Shaping a nanobody to an acidic helical surface

How does a binder cover exposed hydrophobic side chains when carboxylates lie all around them? That is the problem at this site on a bacterial large polyvalent protein-associated domain-containing protein, where a tryptophan, leucines and isoleucines sit among glutamates and aspartates. The binder is a nanobody, with three variable loops (CDR1 to CDR3) on a framework. All structures and changes in binding here come from computation, not experiment.

Target sequence: MVLEELLKHDETFRYQLLSRMVEDCNYYLGYGNRNTRDLWANDEWEQIEIMQALYESFPPEKKPEWLTPDDILGYGERMLTPLGEI

Starting nanobody: QVQLVESGGGLVQAGGSLRLSCTASGYVSNIEGMAWYRQAPGKERELVAAIFASGFTLYADSVKGRFTISRDNTKNTVSLQMDSLKPEDTAVYYCNAAVRLPDSRRNEHFWGQGTQVTVSS

Residues are numbered sequentially along each chain, not by an antibody scheme. Every swap is in the nanobody, and each variant is made from, and compared with, the best design so far.

1. What does Tyr59His do in CDR2? It gives a better predicted binder and is carried forward. The tyrosine only grazes the target's Glu77, and the histidine has no lasting contact. Nearby, the binder's Asp61 gains a backbone hydrogen bond to Glu77, while its Arg45 leaves the target's Ile86. Any benefit seems indirect.

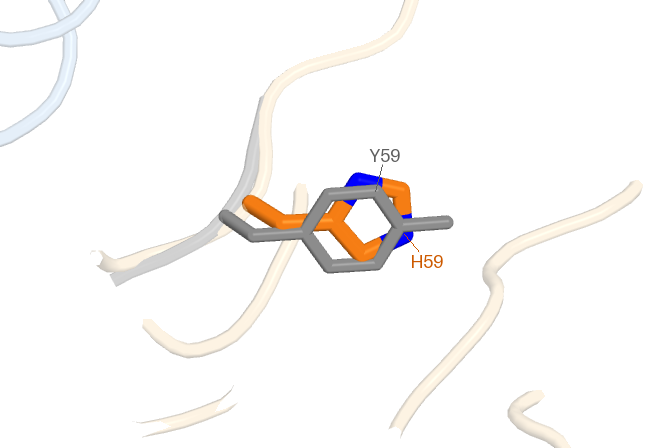
Tyr59His, with no target residue near enough to draw; close-ups show old side chains in gray, new ones in orange and target residues in blue. Throughout, dashed lines are the polar contacts of just the one model drawn; the description keeps to bonds found in a majority of the models.

2. How do Ser54Phe, Phe56Asn and Leu58Ala fare together in CDR2? The variant is a far poorer predicted binder, with no reliable placement on the target. Originally, Ser54 hydrogen-bonds to the target's Glu49, Phe56 rests on its Gln52 and Leu73, and Leu58 covers its Leu73, Gly76 and Glu77. Removing a hydroxyl and two hydrophobic groups is plausibly costly, but their shares cannot be separated.

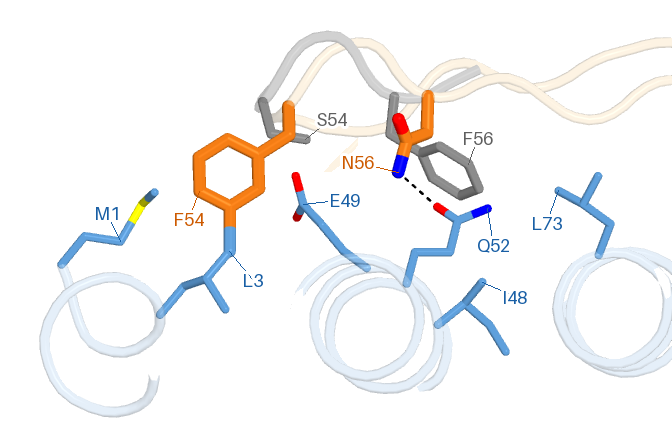
Ser54Phe and Phe56Asn, with target residues including Glu49, Gln52 and Leu73.

3. What about Arg106Ile in CDR3? The result is a poorer predicted binder. Arginine lies against the target's Thr36, whereas isoleucine only brushes Thr36 and Asn42, and the binder's Asp61 loses its bond to Glu77. A long, positive side chain probably suits this polar edge of an acidic site better.

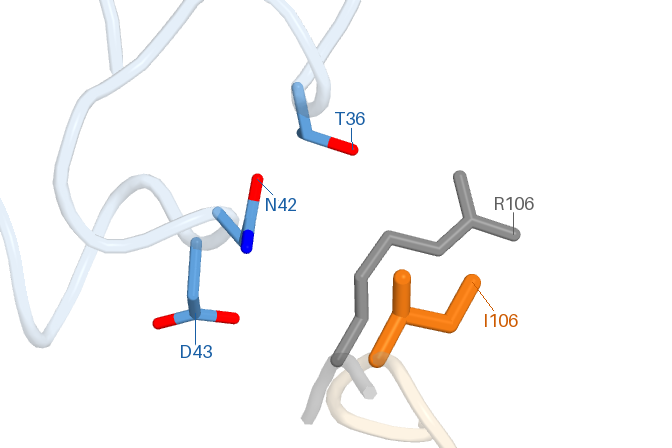
Arg106Ile, with the target's Thr36, Asn42 and Asp43.

4. What follows from Phe52Thr in CDR2? This makes a poorer predicted binder. The phenyl ring spans the target's Trp45, Ile48 and Glu49, but threonine reaches only Trp45. The nanobody shifts, its Ala35 leaving Trp45 and its Tyr37 leaving Pro82, which suggests that the ring helps seat the whole interface.

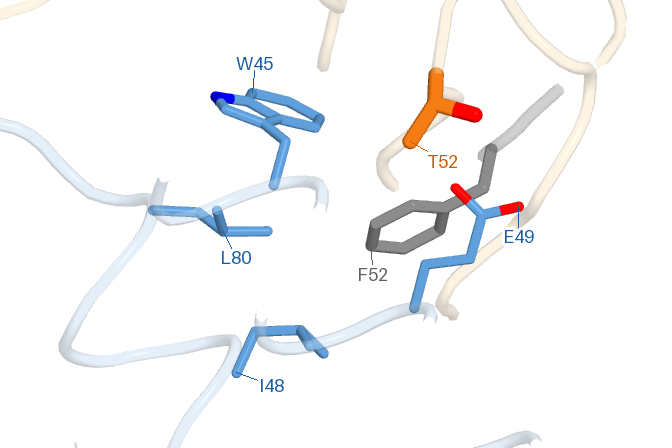
Phe52Thr, with the target's Trp45, Ile48, Glu49 and Leu80.

5. What if Glu32Arg and Gly33Arg in CDR1 join Asn107Met in CDR3? A far poorer predicted binder results, and its position on the target is uncertain. Beforehand, Glu32 sits near the like charges of the target's Glu46 and Glu49, Gly33 skims its Trp45, and Asn107 hydrogen-bonds to its Asp43. Methionine cannot make asparagine's side-chain bond, but this variant alone cannot assign blame.

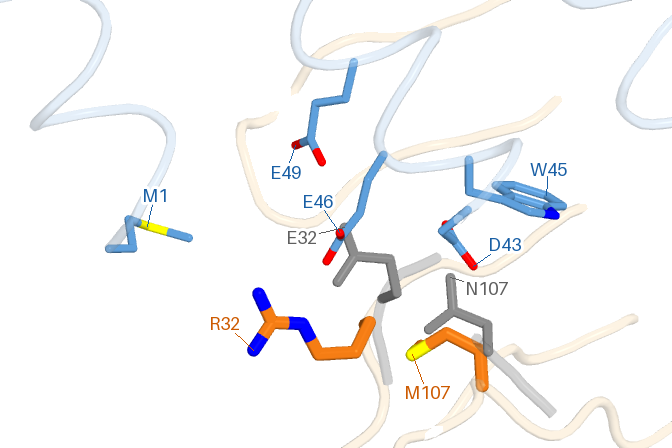
Asn107Met and Glu32Arg, with target residues including Asp43, Glu46 and Glu49.

6. How does Phe56Tyr fare in CDR2? The added hydroxyl yields a poorer predicted binder. The ring keeps the target's Gln52 but trades its Leu73 for Ala53. The more polar tip may draw the ring away from the leucine, exchanging a large hydrophobic partner for a small one.

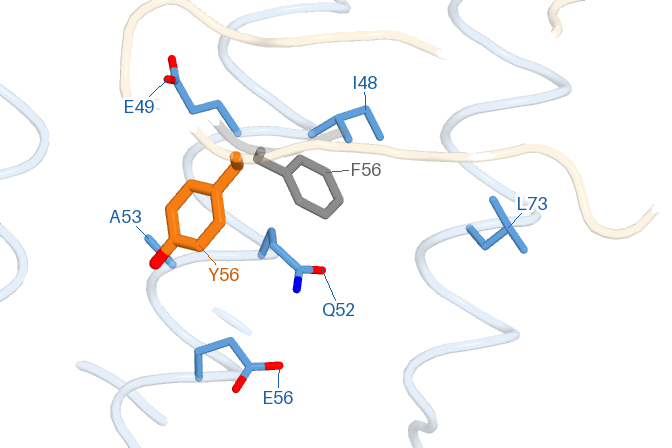
Phe56Tyr, with target residues including Gln52, Ala53 and Leu73.

7. What comes of Gly33Pro in CDR1 with Ala50Phe and Leu58Tyr in CDR2? Together they make a far poorer predicted binder, for which no trustworthy complex emerges. Gly33 and Ala50 are small residues beside the target's Trp45, and Leu58 lies over its Gly76. Two new rings may crowd these close approaches, and proline may strain the loop, but no swap is isolated.

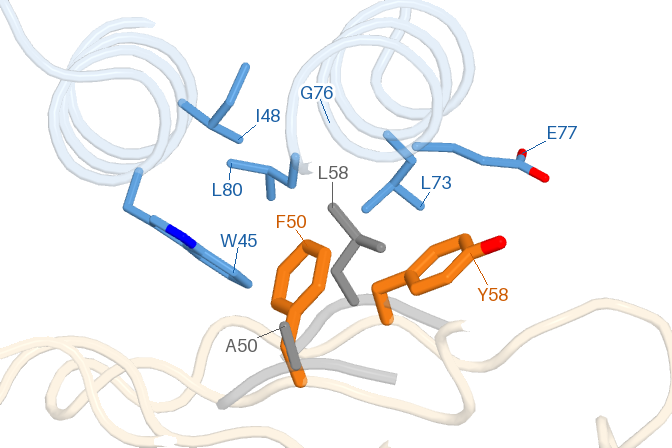
Leu58Tyr and Ala50Phe, with target residues including Trp45, Leu73 and Gly76.

8. What happens with Phe52Ile? The variant is a far poorer predicted binder. Isoleucine keeps the target's Trp45 and Glu49 but misses Ile48. The binder's Phe56 moves onto Ile48 and Glu49, abandoning Leu73, and its Ala35 loses Trp45. A branched side chain apparently cannot stand in for the flat ring, though the contacts do not explain why it trails threonine.

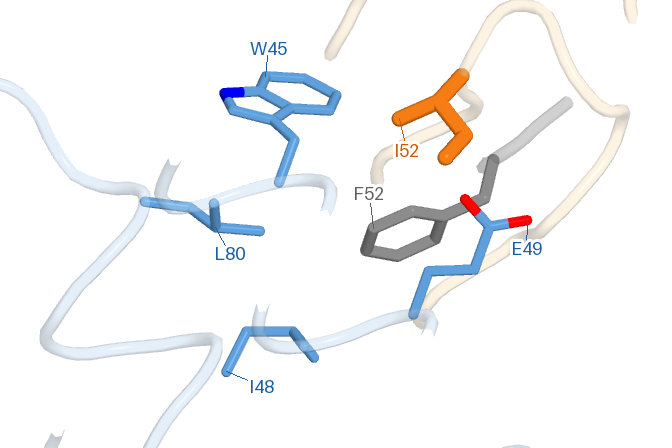
Phe52Ile, with the target's Trp45, Ile48, Glu49 and Leu80.

9. And Leu58Lys on its own? It produces a far poorer predicted binder that cannot be placed with confidence. Leucine covers the target's Leu73, Gly76 and Glu77. Although that glutamate could pair with a lysine, the position seems to need a snug hydrophobic fit, and burying a charge there would be expensive.

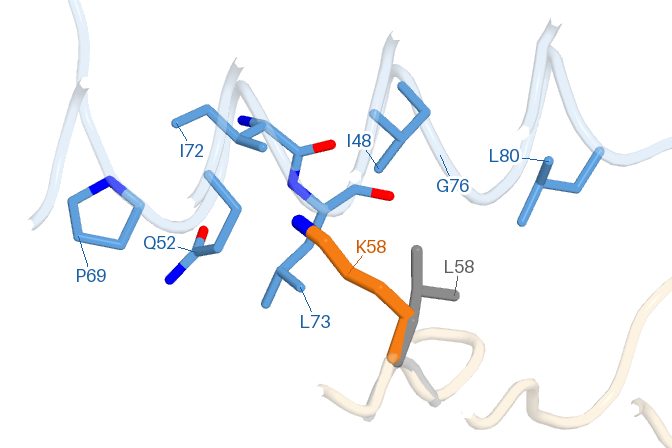
Leu58Lys, laid onto the earlier design's pose, with target residues including Leu73, Gly76 and Leu80.

10. How do Glu32Arg, Gly33Ile and Arg106Glu combine? They add up to a far poorer predicted binder. Arg32 replaces repulsion with a salt bridge to the target's Glu49, and Ile33 presses on its Trp45, but Glu106 loses Thr36. The binder's Ala50 and Phe52 both come off Trp45, and its Asn107 loses a backbone bond to Asp43. Isoleucine may wedge the surfaces apart, though the new acid could also contribute.

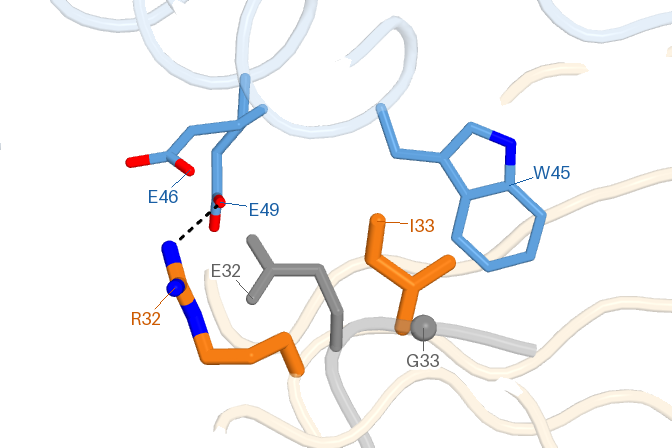
Glu32Arg and Gly33Ile, with the target's Trp45, Glu46 and Glu49.

11. What about Phe52Asn alongside Arg100Tyr and Asn107Lys in CDR3? This too is a far poorer predicted binder. Of the ring's three partners, Asn52 retains only the target's Trp45, and Tyr100 gives up arginine's salt bridge to Glu46. Lys107 pairs with the target's Asp43 and Glu44 in place of asparagine's hydrogen bonds, and the nanobody moves. The new charge pairs apparently cannot offset the combined losses.

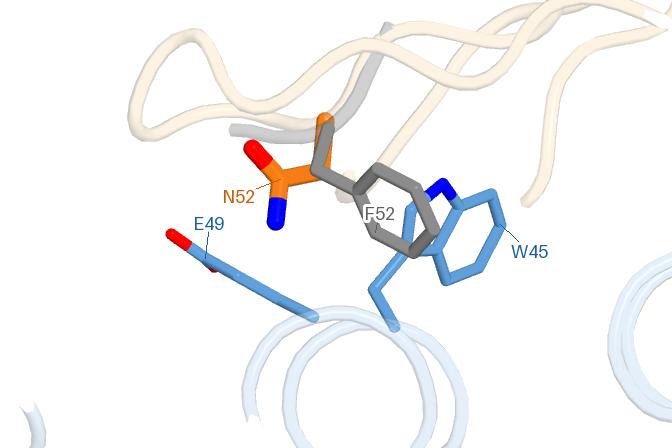
Phe52Asn, with the old binder laid onto the new pose beside the target's Trp45 and Glu49.

12. What does Phe52Tyr change? The variant is about as good a predicted binder, so phenylalanine stays. Tyrosine still lies against the target's Trp45 and Glu49, losing Ile48 but adding a hydrogen bond to the Trp45 backbone. The ring seems to be what counts, with the hydroxyl roughly paying its way.

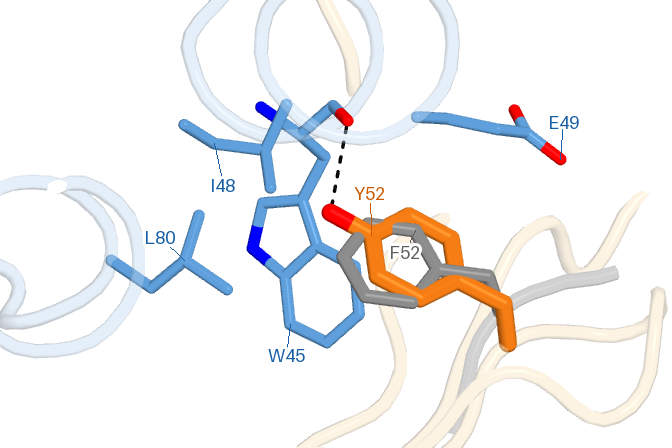
Phe52Tyr, with the target's Trp45, Ile48, Glu49 and Leu80.

13. How does Phe52Leu compare? Leucine makes a poorer predicted binder. It touches the same target residues, Trp45, Ile48 and Glu49, so the contacts alone do not explain the drop. A broad aromatic face probably fits against the tryptophan more fully than an aliphatic group does.

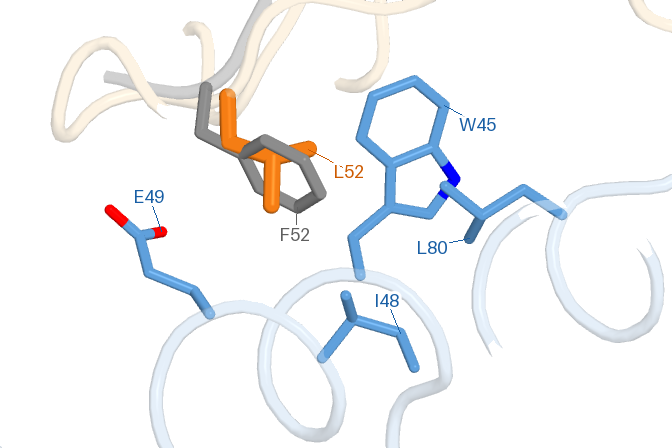
Phe52Leu, with the target's Trp45, Ile48, Glu49 and Leu80.

14. What results from Val28Thr in CDR1, Ala53Glu in CDR2 and His109Leu in CDR3? The trio gives a better predicted binder, and all three are kept. Residue 28 has no stable contact in either form. Glu53 puts a like charge near the target's Glu49, which alanine hardly reaches, and Leu109 touches its Trp45 less than histidine does. The binder's Trp111 gains the target's Ile86, but the improvement has no clear source.

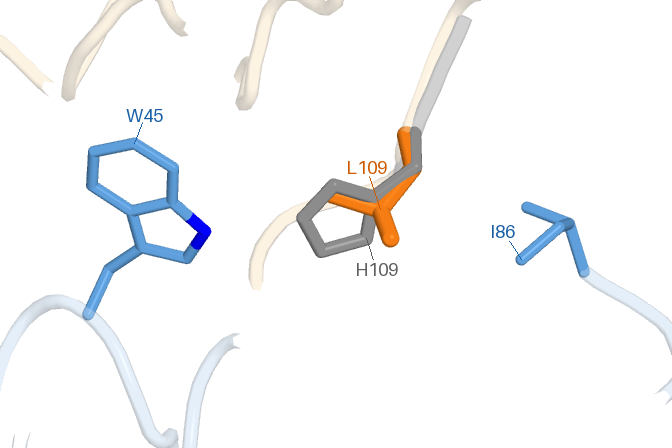
His109Leu, with the target's Trp45 and Ile86.

15. What does Glu32Arg do alone? It makes a better predicted binder and joins the best design so far. Repulsion from the target's Glu46 and Glu49 turns into salt bridges with both, the likely source of the gain. The binder's Arg100 loses its bridge to Glu46, while its Asn107 gains a hydrogen bond there and its Glu53 a backbone bond to Glu49. The earlier setbacks involving Arg32 therefore probably came from the accompanying swaps.

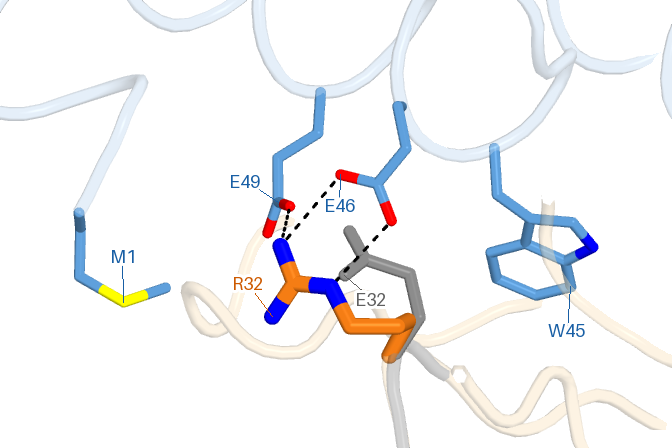
Glu32Arg, with target residues including Glu46 and Glu49.

16. How do Phe52His and Glu53Ile fare with Ala98Trp in CDR3? The outcome is a far poorer predicted binder. His52 keeps the target's Trp45 but exchanges Ile48 and Glu49 for Glu46, and Ile53 loses the backbone bond to Glu49. Where alanine meets only Trp45, Trp98 also reaches the target's Glu44, Leu80 and Pro82. The nanobody is displaced and its Arg32 loses Glu49, so the added bulk may cost more than it contributes, though no swap is isolated.

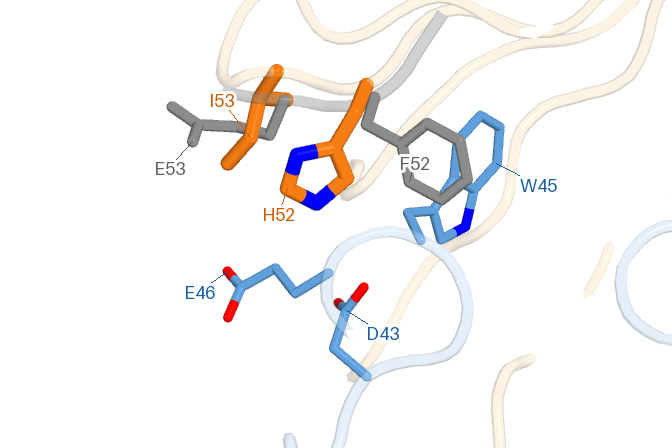
Phe52His and Glu53Ile, with the old binder laid onto the new pose beside the target's Asp43, Trp45 and Glu46.

17. What about Gly33Arg by itself? This single swap leaves a far poorer predicted binder, with no dependable binding arrangement. Glycine makes only glancing contact with the target's Trp45, but there may be no room for more, or the loop may need its flexibility. Either would fit the combinations containing proline, isoleucine or arginine here.

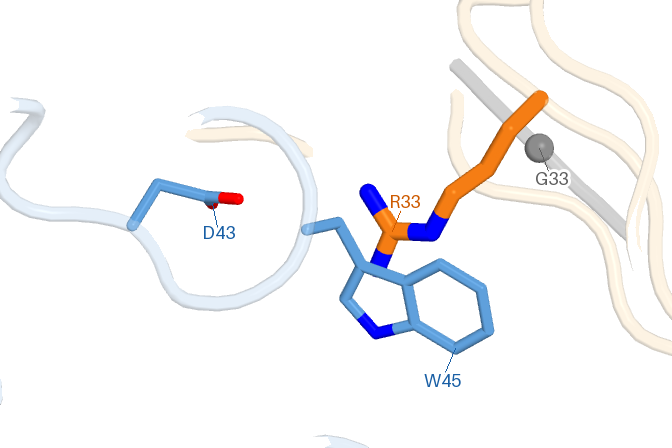
Gly33Arg, with the target's Asp43 and Trp45.

18. What happens on reverting with Leu109His? The variant is neither a clearly better nor a clearly poorer predicted binder, and leucine stays. Histidine restores fuller contact with the target's Trp45, while the binder's Tyr37 loses its packing against Leu80. The position appears tolerant, which hints that His109Leu contributed little to the earlier gain.

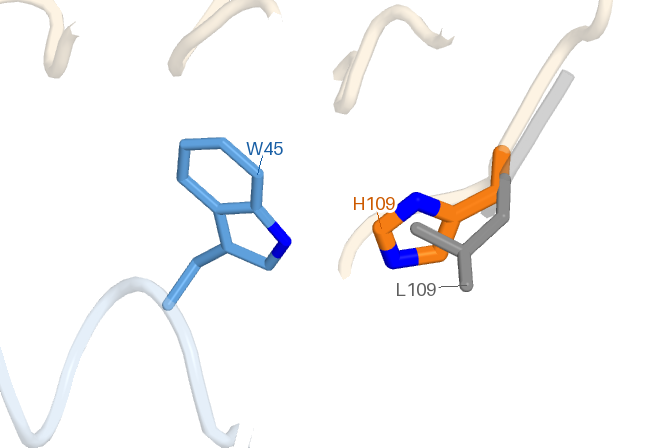
Leu109His, with the target's Trp45.

The best design overall is variant 15, carrying Val28Thr, Glu32Arg, Ala53Glu, Tyr59His and His109Leu. It is a far better predicted binder than the starting nanobody, and its interface is modelled with confidence.

Final sequence: QVQLVESGGGLVQAGGSLRLSCTASGYTSNIRGMAWYRQAPGKERELVAAIFESGFTLHADSVKGRFTISRDNTKNTVSLQMDSLKPEDTAVYYCNAAVRLPDSRRNELFWGQGTQVTVSS

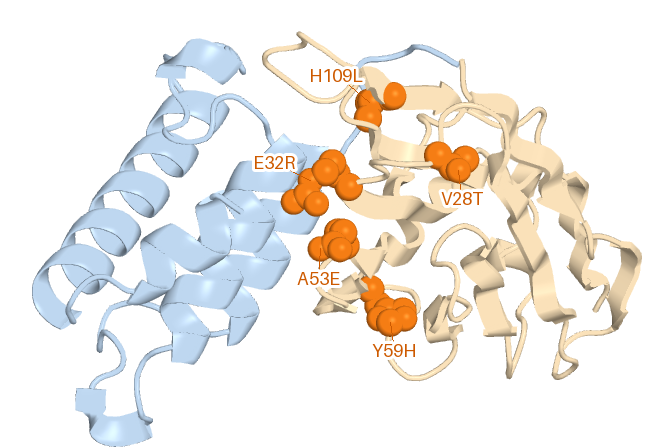
The whole final complex, with the target in pale blue, the binder in pale orange and side chains that differ from the start as orange spheres.

What does this target want from a binder? The predictions favor enclosing its Trp45 with a phenylalanine or tyrosine at binder position 52 and small neighbors: Gly33, Ala35, Ala50 and Ala98, although only the glycine is tested alone. They favor hydrophobic Phe56 and Leu58 over the target's Leu73, while the framework's untested Tyr37 covers its Leu80 and Pro82.

Around this core, the predictions favor arginine at binder position 32, facing the target's Glu46 and Glu49, and at 106, beside its Thr36. The binder's Ser54 and Asn107 supply hydrogen bonds to Glu49 and Asp43, though neither is changed alone. Smaller or aliphatic residues at 52, a hydroxyl on the ring at 56, lysine at 58 and bulk at 33 all look best avoided. Even on so acidic a surface, positive charge is predicted to help only where it can be added without disturbing the hydrophobic fit.